# Mutating a nanobody against Alba

A phenylalanine on one helix offers a broad aromatic face at the site studied here. It belongs to the target, the DNA/RNA-binding protein Alba from the TACK group of archaea.

Target sequence: MTEEKQEKEAAPKEEEKPQPKTPSPSENIVLIGKKPVMNYVVACLTFFNSGAKKVIVKARGRAISRAVDTVELLRRAFVKDVQLQNITIGTEEVTRAEGQKANVSSIEIALVKP

Starting nanobody: QVQLQESGGGLVQAGGSLRLSCAASGSPVSINVMTWYRQAPGKQREWVATMLPNGKTYYASSVEGRFTLSRDNAKNTVYLQMNSLKPEDTAVYYCNLNRGGDFYWGQGTQVTVSS

Folding the sequences together gives this model.
């Protein structure tokens, strides 16, 4: 009956890099990890249900495919008027378990509810 | 014209159980995404559980194994069975109906779990 999904909610910019004086960020971020797609869809829904107009979905490496799956399931079945404001791709340098550095692909998908 | 009414909240001892109800009007629960959220004083609203139209359910890790979401389509009502309650479950519980991106909220029902 129930398929287990665990919630992973990305708080709006919860960690603060030192900034001289920073206006409160308005972005709501969902970081895609290894959980099922539906967990990340629910995270996006939680932001939109709370009145957010913009949600940022971020992923790197193997999680990129899951980020796209998340956005498409959200759009197709849950928030049909959501729009992709932009998609940014890039490269991040990461340190592997043995201290080796590697470059991994990254994606940032901005979703806007009109 | 969608309206939601939560009920079933109250005061309960830790380890106890409660069943929350969300009665809907204006749209069938069977074709909408039904979600429970909760909000404790001074905290952000937290997702609890979601039921899809096809009946699949999803739970936050903090409640999995203890809470069960179900529905009665004839009564147009969704239920949240809450077992093994902890003081950390104390919050106002809100029902949400999502009709393709249109969100409807109930008034909330208070759940208080005493130690």
């Amino acid at each position: 009956m129930t398929e287990e999904k665990q919630e992973k909610e990305a708080a709006p910019k919860e960690e603060e890099k030192p900034q001289p004086k920073t206006p409160s960020p308005s972005e709501n971020i969902v970081l895609i990890g290894k959980k099922p797609v539906m967990n990340y869809v629910v995270a996006c829904l939680t932001f939109f249900n709370s009145g957010a107009k913009k949600v940022i979905v971020k992923a790197r490496g193997r999680a990129i495919s899951r980020a796209v799956d998340t956005v498409e399931l959200l759009r197709r079945a849950f928030v049909k008027d959501v729009q992709l404001q932009n998609i940014t791709i890039g490269t991040e340098e990461v340190t592997r378990a043995e201290g080796q550095k590697a470059n991994v692909s990254s994606i940032e998908i901005a979703l806007v509810k009109p | 014209q969608v309206q939601l009414q939560e009920s079933g909240g109250g005061l309960v001892q830790a380890g106890g159980s409660l069943r929350l109800s969300c009665a809907a009007s204006g749209s069938p629960v069977s074709i909408n995404v039904m979600t429970w959220y909760r909000q404790a004083p001074g905290k952000q609203r937290e997702w609890v559980a979601t039921m899809l139209p096809n009946g699949k359910t999803y739970y936050a890790s903090s409640v999995e194994g203890r809470f069960t979401l179900s529905r009665d389509n004839a009564k147009n009502t969704v239920y949240l069975q809450m077992n093994s309650l902890k003081p950390e479950d104390t919050a106002v519980y809100y029902c949400n109906l999502n009709r393709g991106g249109d969100f409807y909220w109930g008034q909330g029902t208070q759940v208080t779990v005493s130690s």

All structures and effects below were computed by modeling the complex, and none was measured. Each mutant was built from the best design so far, the current lead, and compared with it. Residues are numbered sequentially along each chain, not by an antibody scheme, and target residues are marked as Alba's.

## 1. T57L

The binder with T57L was predicted to outbind the starting nanobody, which could not be placed reliably on Alba. The new leucine in CDR2 made no consistent contact with the target, so the contacts did not explain the gain. T57L was kept.

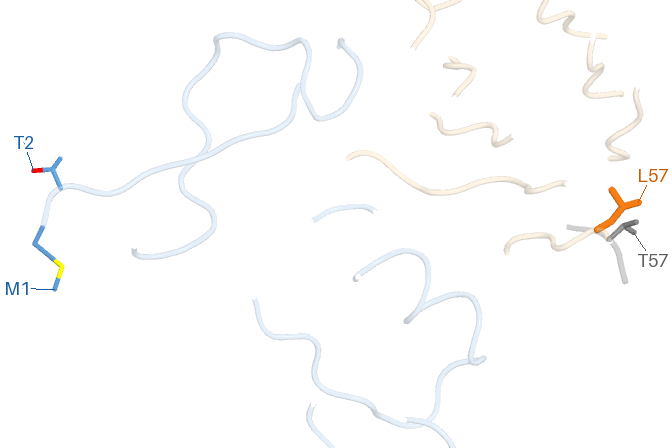
T57L with Alba M1 and T2, showing the old side chain in gray, the new one in orange and target residues in blue. Throughout, dashed lines are the polar contacts of just the one model drawn; the text follows the consensus of the predictions, so the two can differ.

## 2. V33Y

The V33Y mutant was expected to bind far more weakly than the current lead. V33 in CDR1 had rested against Alba F78, but with tyrosine no dependable complex emerged. The space beside the target's ring probably could not hold a second ring. Valine stayed.

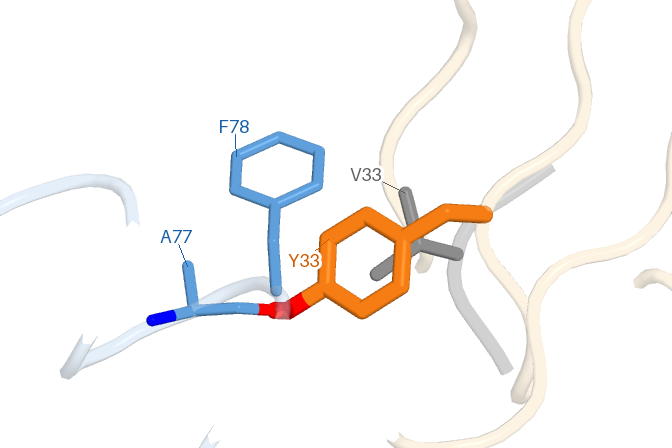
V33Y with Alba A77 and F78.

## 3. D102R

In the model, D102R looked like a better binder than the current lead. D102 in CDR3 had only grazed Alba K113, while arginine found no lasting partner and the nanobody shifted on the target. No direct contact accounted for the benefit of this charge reversal, which was carried forward.

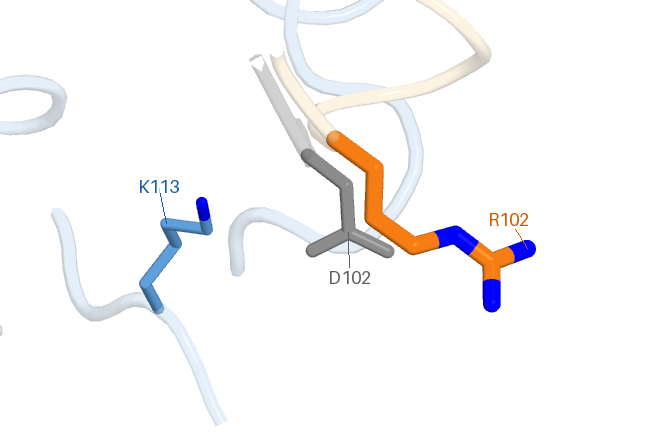
D102R with Alba K113.

## 4. Y58F+G100L+F103L

The computed effect of Y58F+G100L+F103L was highly unfavorable for binding. In the current lead, Y58 in CDR2 lay against Alba M38. In CDR3, G100 shared a backbone hydrogen bond with Alba K80, and F103 covered Alba L45, F48 and N49. The mutant had no reliable placement and was dropped, with no single mutation identifiable as the cause.

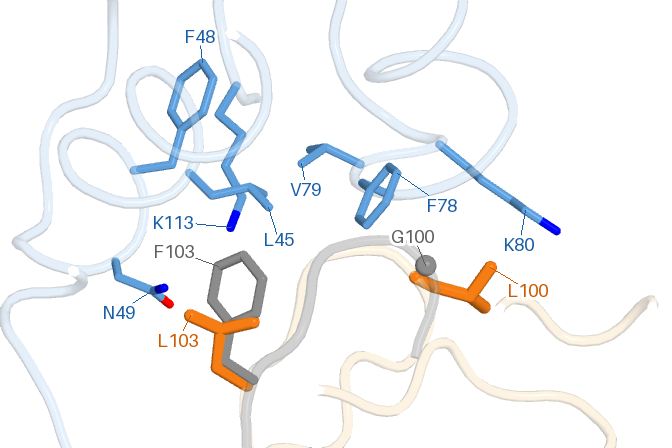
F103L and G100L, overlaid on the earlier pose, with Alba L45, F48, N49 and K80.

## 5. F103W

Under F103W, the interface was predicted to become much weaker. Phenylalanine had fitted against Alba L45, F48 and N49, whereas tryptophan left the complex undefined. The larger ring presumably did not suit CDR3 as the loop was then arranged, and the mutation was not kept.

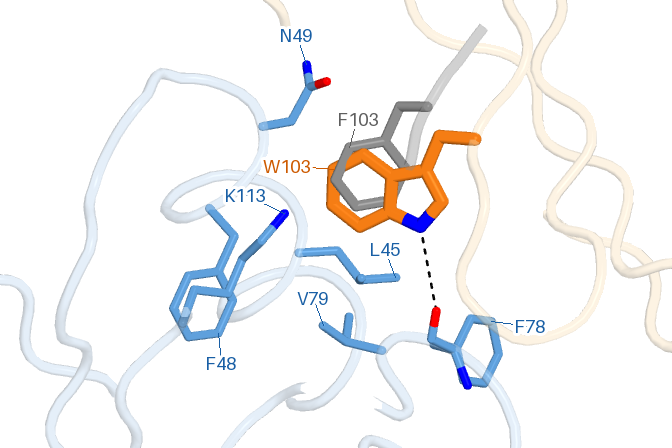
F103W with Alba L45, F48 and N49.

## 6. V33P+G100N

When modeled, V33P+G100N appeared to enhance binding. Proline, compact and nonpolar like valine, preserved the contact with Alba F78. Asparagine bonded to the backbone of Alba K80 through its side chain, where glycine had used its main chain.

The nanobody also moved. Its N98 traded a hydrogen bond to the backbone of Alba F78 for packing against that residue. The backbones of G101 and F103 gained hydrogen bonds to Alba N49, while G101 lost its bond to Alba K113 and F103 left Alba F48. Both mutations were kept, their separate contributions unknown.

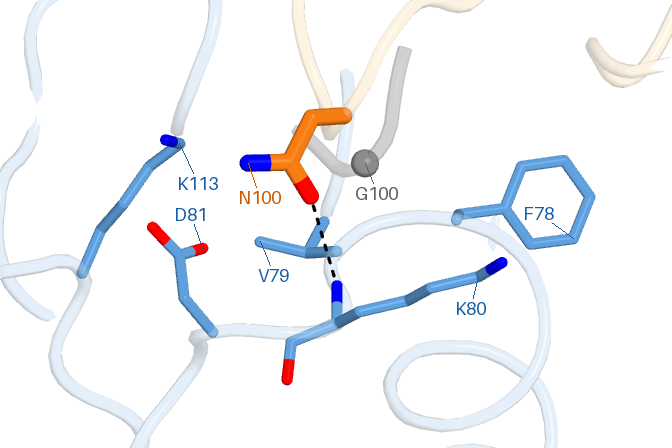
G100N with Alba F78, K80, D81 and K113.

## 7. F103V

The binder with F103V was predicted to fall far short of the current lead. Phenylalanine had leaned on Alba L45 and N49, with a backbone hydrogen bond to the latter. Valine merely brushed Alba N49, the nanobody shifted, and G101 also lost its bond to that residue. Valine was probably too short to brace the loop against the helix, and it was discarded.

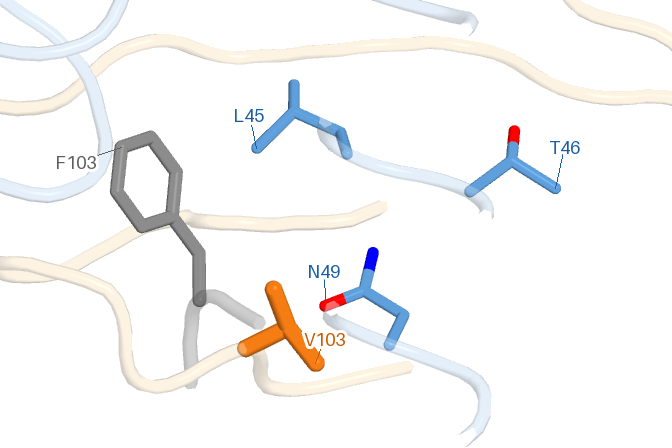
F103V with Alba L45, T46 and N49.

## 8. R102T

The R102T mutant was expected to bind about as well as the current lead. Arginine had only skimmed Alba N49, and threonine made similarly faint contact with Alba N49 and K113. A long, positive side chain therefore seemed unnecessary here, although R102 remained in place.

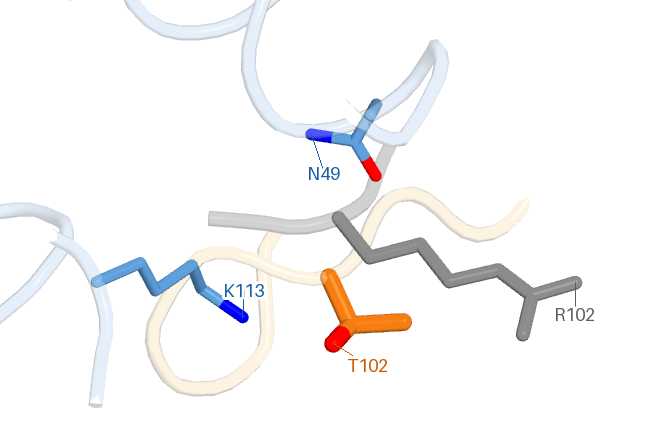
R102T with Alba N49 and K113.

## 9. F103W

Modeled on this background, F103W looked like a better binder than the current lead. Tryptophan retained the packing against Alba L45 and N49 and the backbone hydrogen bond to the latter, and it also reached Alba T46. It was adopted.

Only V33P+G100N distinguished this mutant from mutant 5. The rearrangement that accompanied that pair had probably made room for the larger ring, showing how a mutation's effect can reverse with its surroundings.

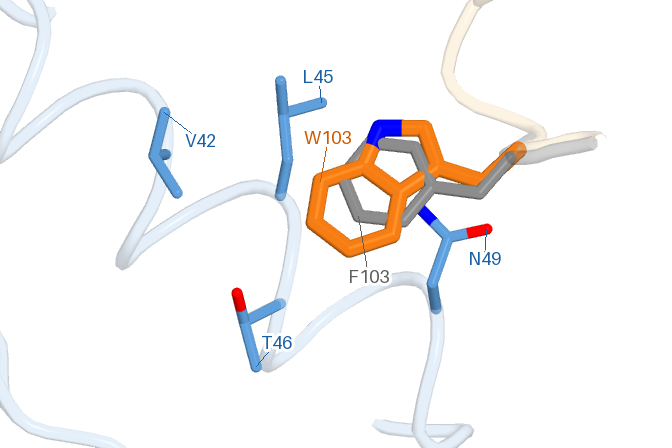
F103W with Alba V42, L45, T46 and N49.

## 10. T50L

The predicted effect of T50L was strongly unfavorable for binding. Leucine at this CDR2 position touched Alba M38 and F78, as threonine had, but the nanobody was displaced. Framework residue W47 lost Alba N39 and V42, and Y58 lost Alba M38. The longer side chain may have acted as a wedge, keeping its own contacts at its neighbors' expense. Threonine stayed.

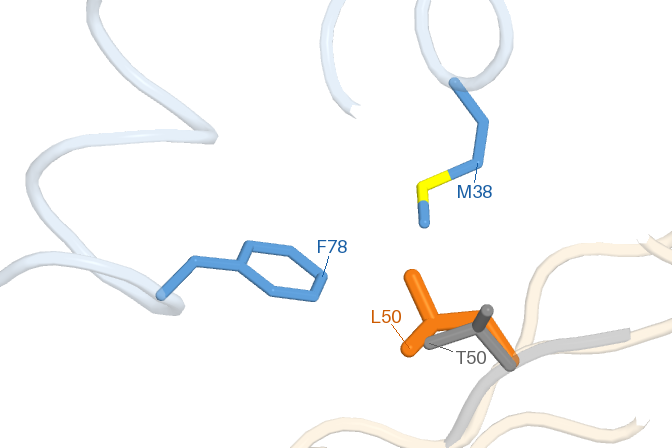
T50L with Alba M38 and F78, the old binder overlaid on the new pose.

## 11. Y58F+G101F+R102K

Under Y58F+G101F+R102K, the computed interface became much weaker. Y58 had packed against Alba M38 and L73, and R102 had grazed Alba N49. The backbone of G101 had bonded to both Alba N49 and the main chain of Alba F78. The mutant gave no trustworthy complex and was dropped. Crowding at the closely held glycine was a plausible cause, though G101F was not tested alone.

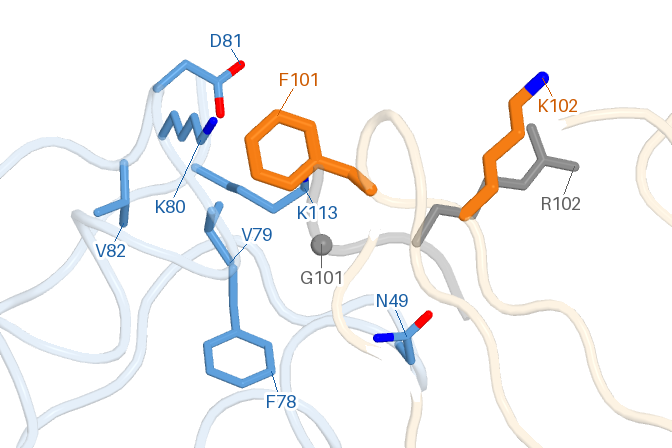
G101F and R102K, overlaid on the earlier pose, with Alba N49, F78 and K113.

## 12. P28T+I31K+T50V

In the model, P28T+I31K+T50V appeared to strengthen binding. CDR1 positions 28 and 31 had no persistent target contact before or after. V50 kept threonine's contact with Alba M38 but not with Alba F78, and W47 gained a hydrogen bond to Alba N39. Valine is about the size of threonine but lacks its hydroxyl, which may have suited the nonpolar methionine. All three mutations were carried forward, and none could be credited individually.

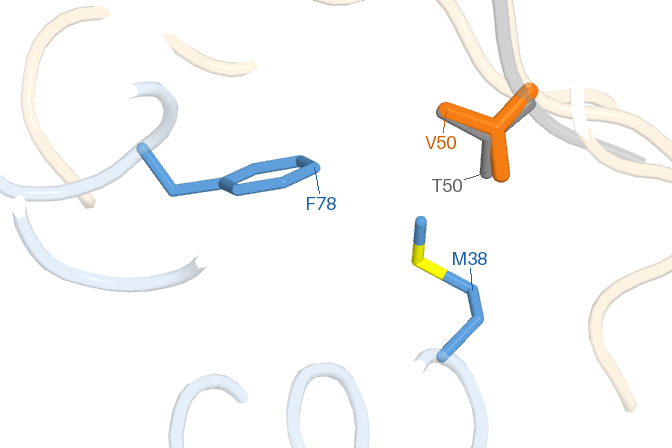
T50V with Alba M38 and F78.

## 13. V50T+N100G+R102D

The binder with V50T+N100G+R102D was predicted to underperform the current lead by a wide margin. V50 had touched Alba M38, and R102 had brushed Alba N49. N100 had hydrogen-bonded to Alba D81, to the backbone of Alba K80 and, through its own backbone, to Alba K113.

Restoring the three starting residues left no reliable binding arrangement, and the mutant was set aside. Losing the asparagine's bonds may have mattered, but the reversions were not separated.

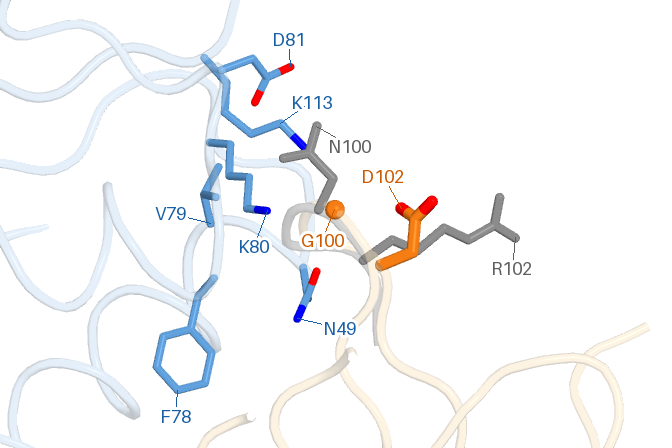
N100G and R102D with Alba N49, K80, D81 and K113.

## 14. L52I

The L52I mutant was expected to show binding on par with the current lead. Both isomers at this CDR2 position lay against Alba A77 and F78, suggesting that the patch tolerated either branching pattern. V50 gained a contact with Alba F78 without evident benefit, and leucine was retained.

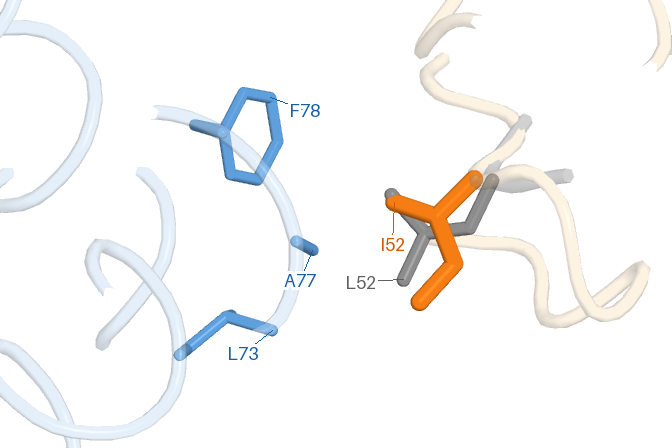
L52I with Alba L73, A77 and F78.

## 15. L52W+G101L

As modeled, L52W+G101L looked like a far worse binder than the current lead. L52 had rested on Alba A77 and F78, while the G101 backbone bridged Alba N49 and F78. With both residues enlarged, the nanobody could not be positioned with confidence. Either might have crowded the target, and neither was kept.

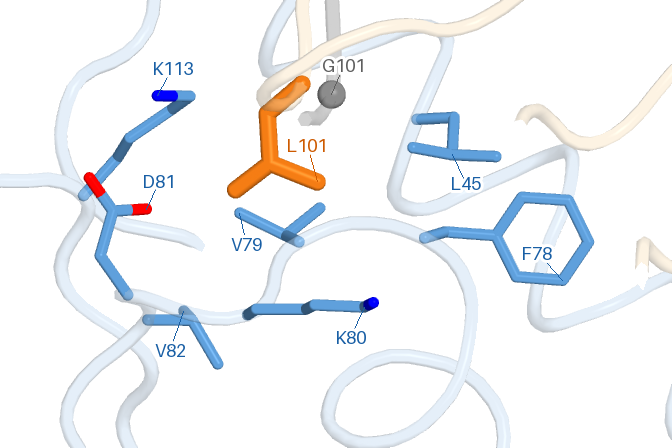
G101L, overlaid on the earlier pose, with Alba L45, F78, V79 and K80.

## 16. P33D+L52I

The computed effect of P33D+L52I on binding was very unfavorable. P33 had contacted Alba F78, and L52 had contacted Alba A77 and F78, but the mutant yielded no well-defined complex and was dropped. Because L52I alone had been neutral, P33D was the likely cause. Burying a carboxylate against a nonpolar ring strips away its water with little compensation.

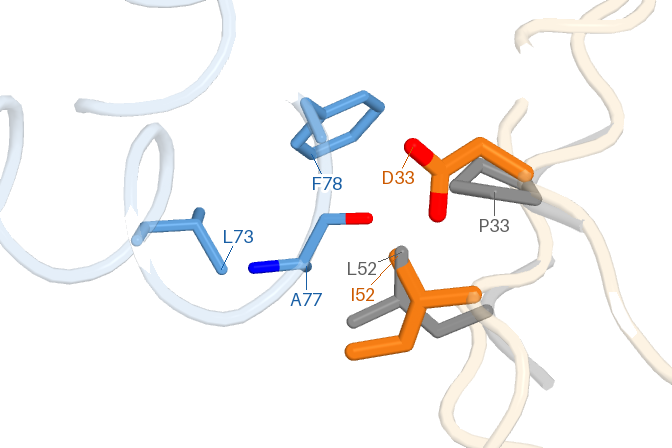
L52I and P33D, overlaid on the earlier pose, with Alba L73, A77 and F78.

## 17. P33F

Under P33F, the interface was predicted to weaken greatly. Proline had fitted against Alba F78, whereas phenylalanine produced no credible placement. Together with V33Y, this suggested that position 33 had too little room for an aromatic ring. Proline stayed.

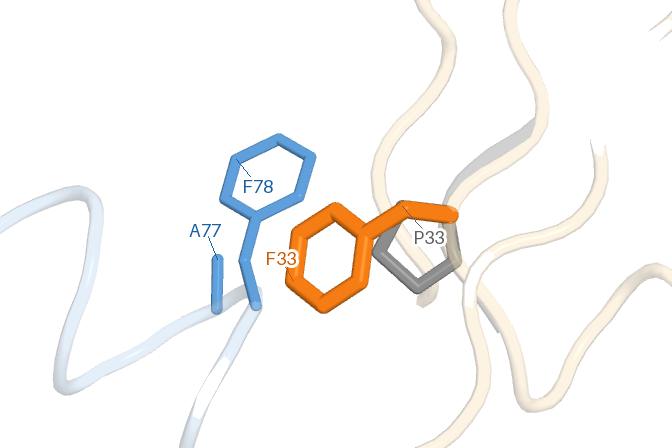
P33F with Alba A77 and F78.

## The final design

Mutant 12 was the best overall, carrying P28T+I31K+V33P+T50V+T57L+G100N+D102R+F103W. Its interface was modeled with confidence, and its predicted binding was far better than that of the starting nanobody.

Final sequence: QVQLQESGGGLVQAGGSLRLSCAASGSTVSKNPMTWYRQAPGKQREWVAVMLPNGKLYYASSVEGRFTLSRDNAKNTVYLQMNSLKPEDTAVYYCNLNRNGRWYWGQGTQVTVSS

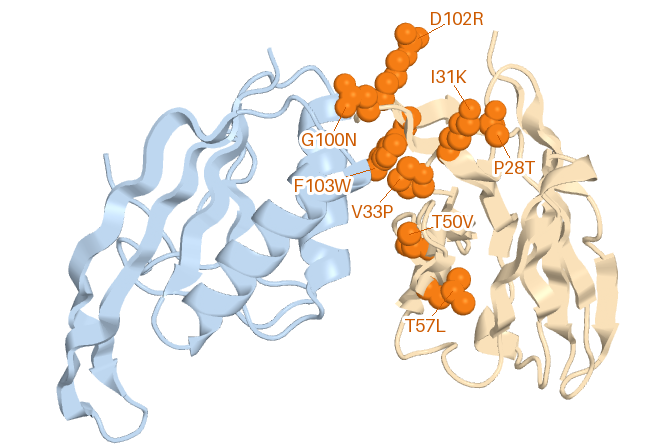
The final complex, with Alba in pale blue, the nanobody in pale orange and side chains that differ from the start as orange spheres.

## What Alba wants from a binder

The predictions favored modest nonpolar side chains around Alba F78 and M38: proline or valine at binder position 33, leucine or isoleucine at 52, and valine (or the similarly sized threonine) at 50. Aromatic residues extended this surface, with Y37 on Alba V42, W47 on Alba M38 and V42, and Y58 on Alba M38 and L73.

In CDR3, the favored design relied on hydrogen bonds, from N98 to the backbone of Alba F78, from N100 to Alba K80, D81 and K113, and from G101 to Alba N49 and F78. Position 103 called for an aromatic ring against Alba L45 and N49, with tryptophan preferred only once P33 and N100 were present.

The predictions argued against aromatic residues and probably aspartate at 33, leucine at 50, and valine at 103. Bulky replacements for G101 also seemed best avoided, although they were tested only alongside other mutations.